Nanobody mutations against a gammaproteobacterial NUDIX hydrolase

Target, a NUDIX hydrolase from Gammaproteobacteria: MDDAAIPERDNDTAWRSRLRRALEGAPPAAVGGDHPGLTGERSAAHAAAVLIPVVAAPEPFIWFTQRSAALRHHPGQISFPGGRVEAFDADARAAALREAQEEIGLAPHHVEILGELPEYRTVTSFAIRPYVGWVDPLAAAEVAPDEMEVARLFGVPLEYALDHRHFRREPIERGGRRYRVYSIDYADNHIWGATAGMLYGLLDRLATLEAGDDGRCAGG

Starting nanobody, numbered sequentially rather than by an antibody scheme: QVQLQESGGGLVQAGGSLRLSCAASGRLSRSYAMGWYRQAPGKERELVATINYWGFAAYADSVRGRFTIARDNAKNTVYLQMNSLNPEDTAVYYCNARNPRRRDDPEYNYWGQGTQVTVSS

All structures and outcomes here came from comparing predicted complexes, and none was measured.

Step 1 made F56H+R101Y in the nanobody. F56, in CDR2, had rested against target F61, W63, A140, L153 and F154, while R101, in CDR3, had hydrogen-bonded to the target backbone at E102 and A144. The pair underperformed the starting design in silico and was dropped. No reliable pose emerged, perhaps because histidine suited the hydrophobic patch poorly or tyrosine could not replace arginine's hydrogen bonds.

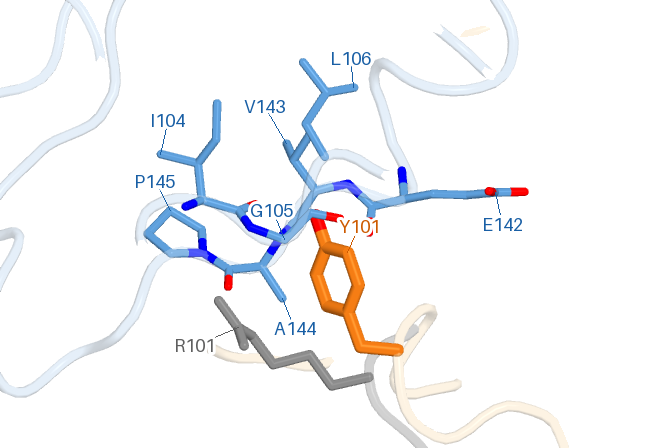
R101Y laid onto the earlier pose, with the old side chain gray, the new one orange and target residues, including I104, E142 and A144, blue. Throughout, dashed lines are the polar contacts of just the one model drawn; only those that persist from model to model count as bonds in the text.

Step 2 tried I51Y+A58P in CDR2, where I51 had grazed target A141 and A58 had leaned on target L138. The calculation disfavored it, and the starting design remained the incumbent. The variant could not be placed with confidence. Either the bulky tyrosine or the backbone-restricting proline may have distorted CDR2.

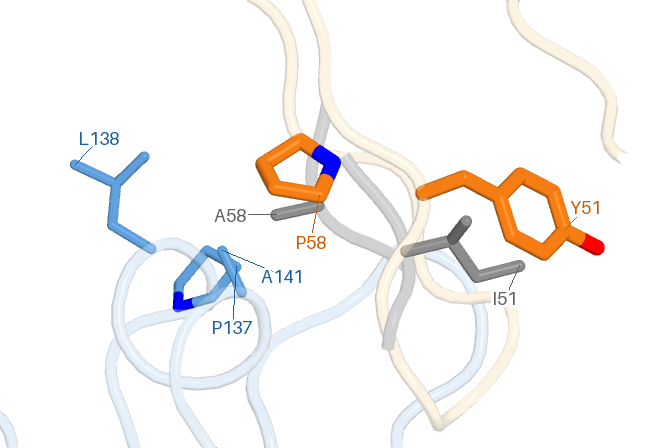
I51Y+A58P with target P137, L138 and A141.

Step 3 introduced P100L in CDR3, replacing a proline that lay against target E142. It was strongly favored and became the incumbent. L100 reached target A144 as well as E142. Elsewhere, binder R98 gained a salt bridge to target E142, and binder N52 and R103 gained hydrogen bonds to the target backbone at V143 and E142, respectively. Leucine probably added nonpolar contact while freeing the loop to settle against the target.

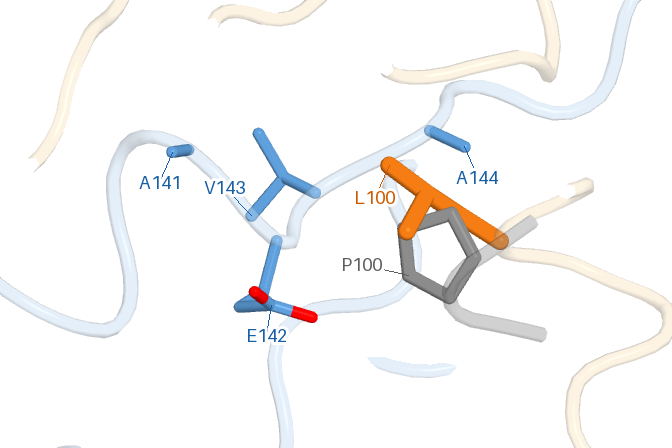
P100L with target A141, E142, V143 and A144.

Step 4 was G55S, at a CDR2 position with no persistent target contact. The calculation was indifferent, so the incumbent stayed. Serine found no steady partner either, suggesting that a small side chain was tolerated here but added nothing.

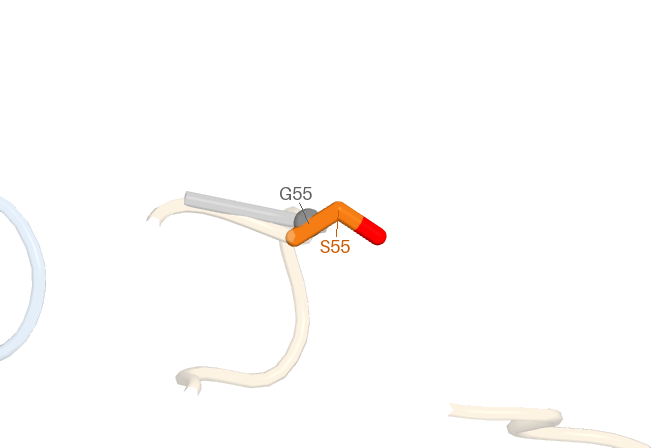
G55S, with no target residue near enough to be drawn.

Step 5 combined F56H+R101L. F56 had covered the patch around target F61 and W63, and R101 had bonded to the target backbone at E102 and A144 while also touching D146. The variant underperformed badly in silico and was discarded. H56 retained only target A140, L101 only target D146, and binder R30 lost its backbone hydrogen bond to target E147. Histidine's smaller, polar ring and leucine's lack of side-chain hydrogen-bond donors could each have contributed.

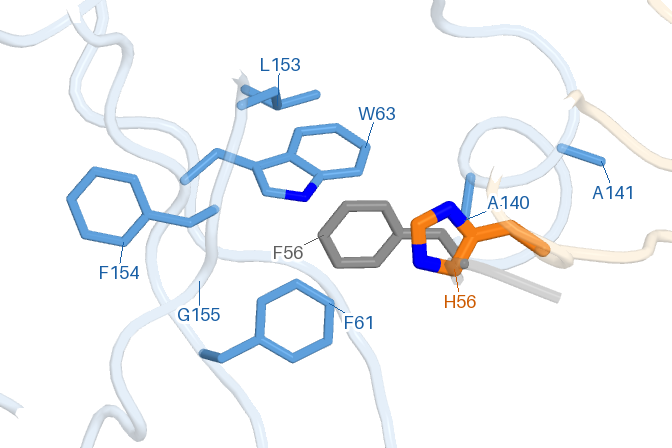
F56H with target F61, W63, A140, L153 and F154.

Step 6 made R98N+L100S in CDR3. R98 had formed a salt bridge with target E142, and L100 had sat against target E142 and A144. Strongly disfavored by the calculation, the pair was not kept. Its pose was uncertain, plausibly because the short, neutral, polar replacements removed both a complementary charge and a hydrophobic contact.

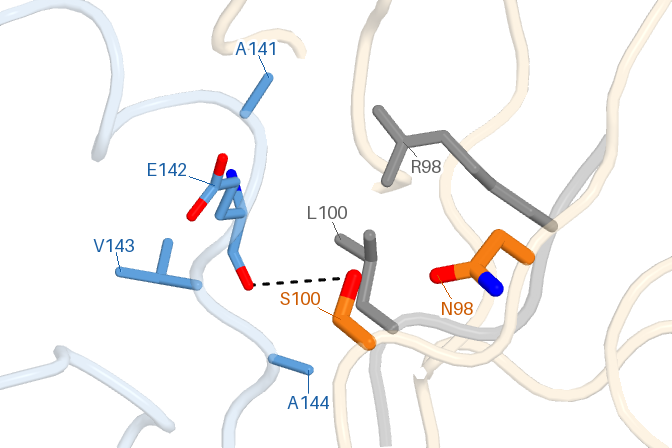
R98N+L100S with target A141, E142, V143 and A144.

Step 7 put S31P into CDR1, where serine had only brushed target A144, P145 and E147. It underperformed the incumbent by a wide computed margin and was dropped. No dependable pose was found. Such light contacts hardly explained so large an effect, so proline may have forced an unsuitable loop shape.

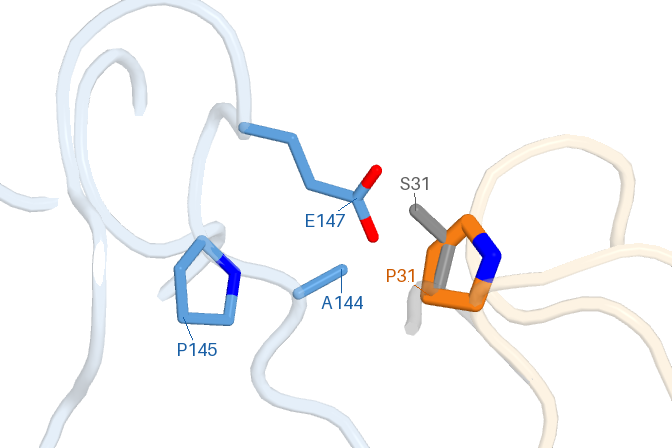
S31P with target A144, P145 and E147.

Step 8 tested T50V+R101V. T50, in CDR2, had skimmed target A141 and E142, and R101 had bonded to the target backbone at E102 and A144. The calculation strongly disfavored the pair, leaving the incumbent in place. V50 lightly touched target L138 and A141, V101 scarcely reached target A144, and binder N52 lost its hydrogen bond to target V143. Valine likely lacked the reach and donors needed at 101, although T50V may have shared the cost.

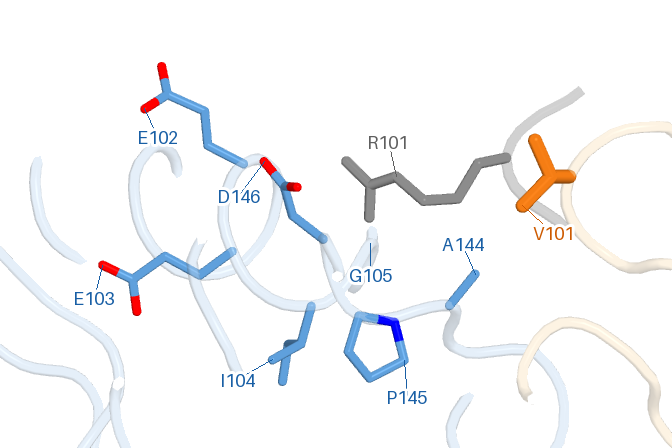
R101V with target E102, A144, P145 and D146.

Step 9 was S29N, at a CDR1 serine in marginal contact with target E147. It came out about level in silico and was not adopted. Asparagine made the same glancing contact, as might be expected for an exchange of small polar residues at the rim.

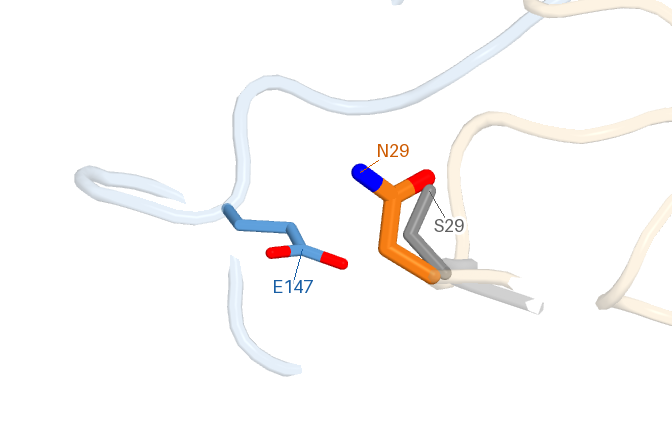
S29N with target E147.

Step 10 introduced G55L+A57F in CDR2. G55 had no lasting target contact, and A57 had just grazed target A141. The pair outperformed the incumbent in silico and replaced it. L55 still had no steady partner, and F57 only brushed target A140 and A141, so the contacts did not explain the gain. The larger side chains may have steadied the loop, but neither could be credited alone.

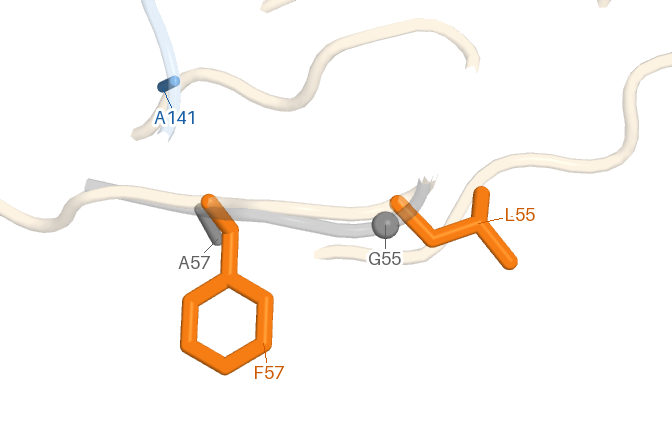
G55L+A57F with target A141.

Step 11 made F57A+P106D. F57 had lightly touched target A140 and A141, while P106, in CDR3, had no stable contact. This combination was disfavored by the calculation and set aside. A57 skimmed target P137, A140 and A141, and D106 found no steady partner. The result was consistent with a useful role for F57, but losing the proline or adding negative charge against an acidic site could also have been responsible.

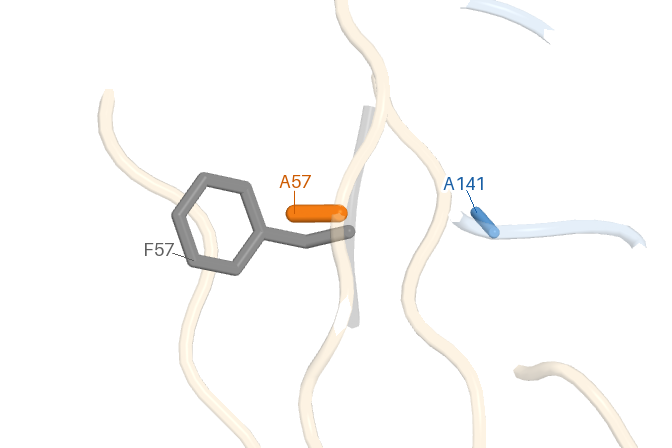
F57A with target A141.

Step 12 tried F56M alone, replacing the ring that lay against target F61, W63, A140, L153 and F154. It underperformed heavily in silico and was rejected. M56 held only target W63 and A140, and binder W54 traded its contact with target R152 for one with A144. Hydrophobicity alone was apparently insufficient, since a flexible chain lacks the broad, flat face that suits an aromatic patch.

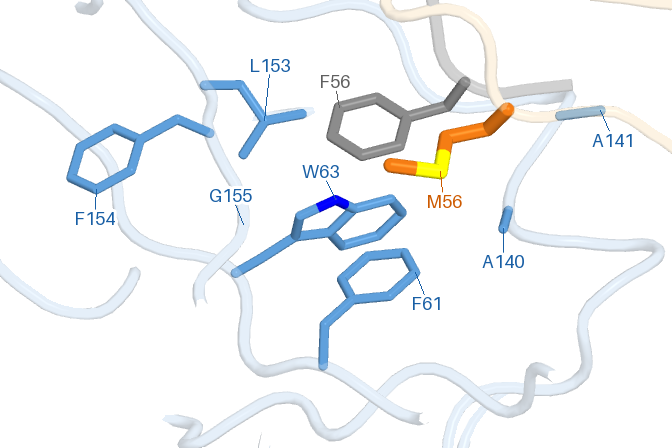
F56M with target F61, W63, A140, L153 and F154.

Step 13 placed R30F in CDR1. R30 had rested against target E147 and made a backbone hydrogen bond to it. The calculation disfavored the mutation, and arginine stayed. F30 still touched target E147 but lost the bond, although binder S29 and S31 gained hydrogen bonds to that glutamate and binder R101 reached target P145. These additions perhaps could not offset removing a positive charge beside an acidic loop.

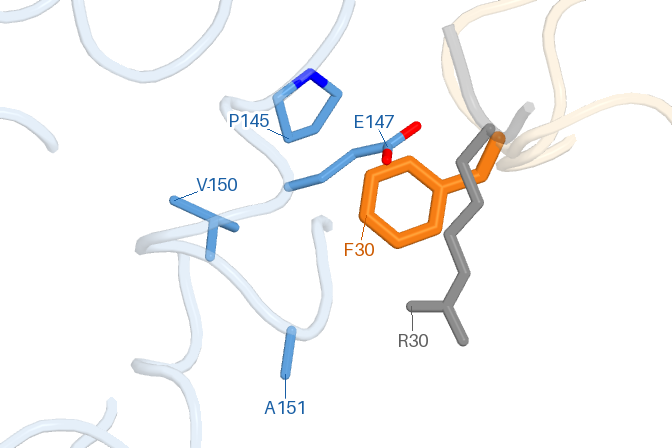
R30F with target P145, E147, V150 and A151.

Step 14 combined T50I+F56L. T50 had leaned on target A141, and F56 had occupied the target's aromatic patch. The variant was strongly disfavored and went no further. I50 only grazed target A141, and L56 kept target F61, W63 and A140 but not L153 or F154. Binder N52 swapped its hydrogen bond to the target backbone at V143 for one at A141, while binder R30 and W54 lost packing against target E147 and R152, respectively. Either branched replacement may have shifted how CDR2 sat.

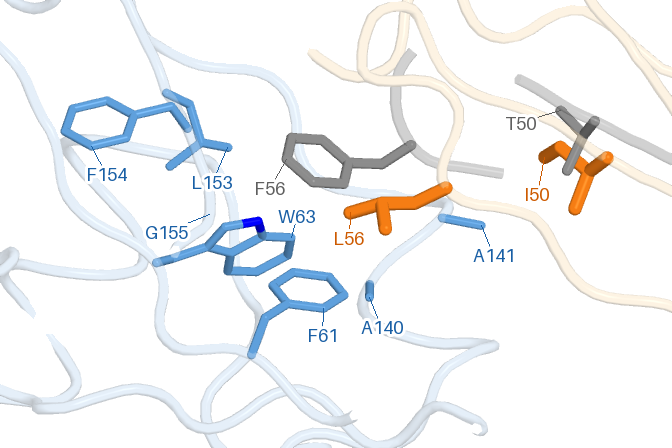
T50I+F56L with target F61, W63, A140, A141 and L153.

Step 15 tested S31A+R103N. S31 had brushed target A144 and E147, and R103, in CDR3, had held target E142 through a salt bridge and a hydrogen bond to its backbone. The pair underperformed in silico and was not retained. A31 kept the same faint contacts, whereas N103 had no steady ones. Releasing target E142 was the likelier cause, though it was not isolated.

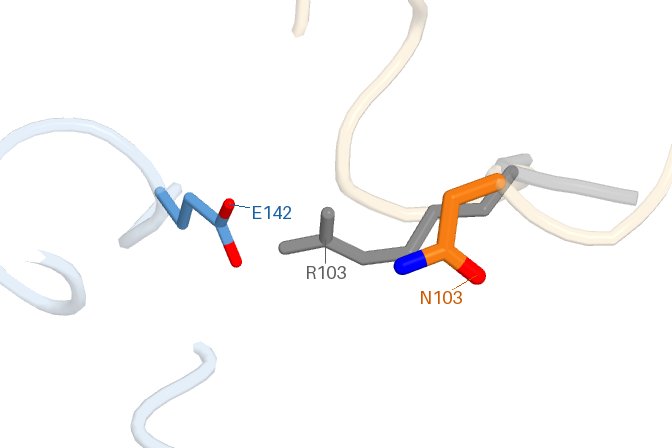
R103N with target E142.

Step 16 made S31I+R103E, again changing the serine near target A144 and E147 and the arginine paired with target E142. The calculation disfavored it by a large margin, and the incumbent stood. No trustworthy pose resulted. Glutamate probably repelled target E142, and isoleucine may also have crowded CDR1.

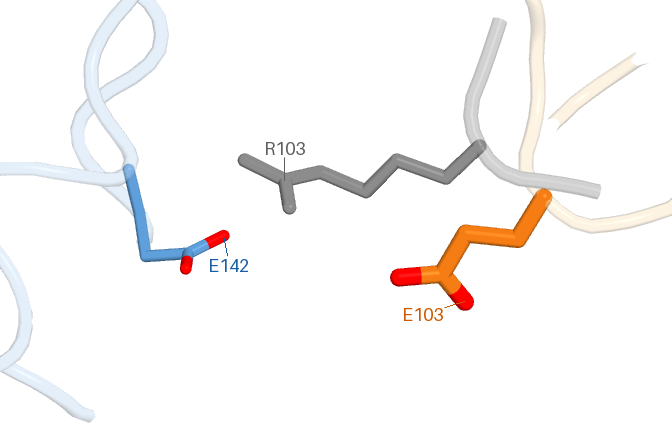
R103E laid onto the earlier pose, with target E142.

Step 17 introduced W54L+F56Y in CDR2. W54 had lain against target P145, R152 and L153, and F56 against target F61, W63, A140, L153 and F154. The pair far outperformed the incumbent in silico and was carried forward. L54 kept target P145 and L153, while Y56 kept target F61, W63 and A140 and added a hydrogen bond to W63. Their other contacts lapsed, as did that of binder A58 with target L138. Tyrosine plausibly preserved the aromatic face while adding a polar anchor, but the smaller residue at 54 may also have helped.

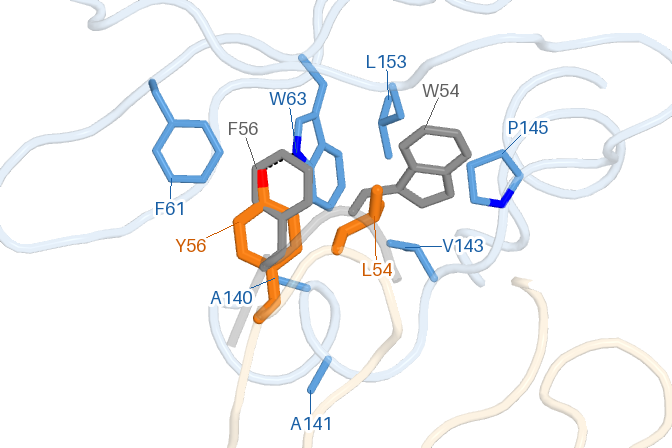
W54L+F56Y with target F61, W63, A140, P145 and L153.

The best design overall carried W54L+G55L+F56Y+A57F+P100L. It had a confidently predicted interface and was strongly favored over the start.

Final sequence: QVQLQESGGGLVQAGGSLRLSCAASGRLSRSYAMGWYRQAPGKERELVATINYLLYFAYADSVRGRFTIARDNAKNTVYLQMNSLNPEDTAVYYCNARNLRRRDDPEYNYWGQGTQVTVSS

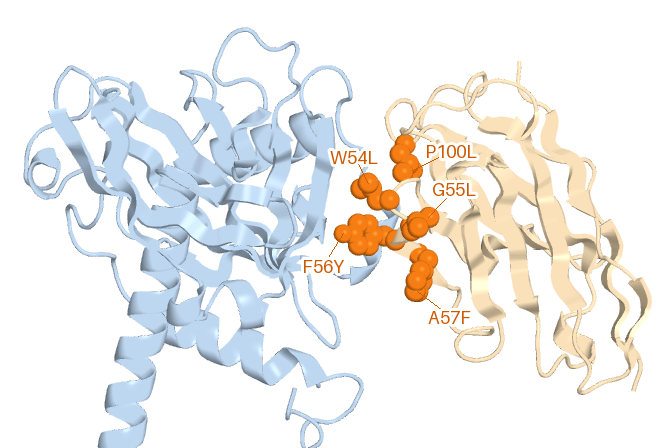
The whole final complex, with the target pale blue, the binder pale orange and side chains that differ from the start as orange spheres.

Against this target, the predictions favored a binder whose CDR2 covered the hydrophobic patch at target F61, W63 and A140 with a six-membered aromatic ring at position 56. The best arrangement paired tyrosine there with leucine at 54, which lay against target P145 and L153. Binder N52 supplied hydrogen bonds to the target backbone at A140 and V143, and binder L55 and F57 were favored together despite little direct contact.

Along the target's acidic stretch from E142 to E147, the predictions favored leucine at binder position 100, supported by arginines. Binder R98 and R103 paired with target E142, R101 bonded to the target backbone at E102 and A144, and R30 sat against target E147. Binder positions 29 and 55 tolerated change. The choices to avoid, several of them seen only in paired mutations, were histidine or a nonaromatic residue at 56, proline at 31 or 58, and neutral or acidic replacements for those arginines.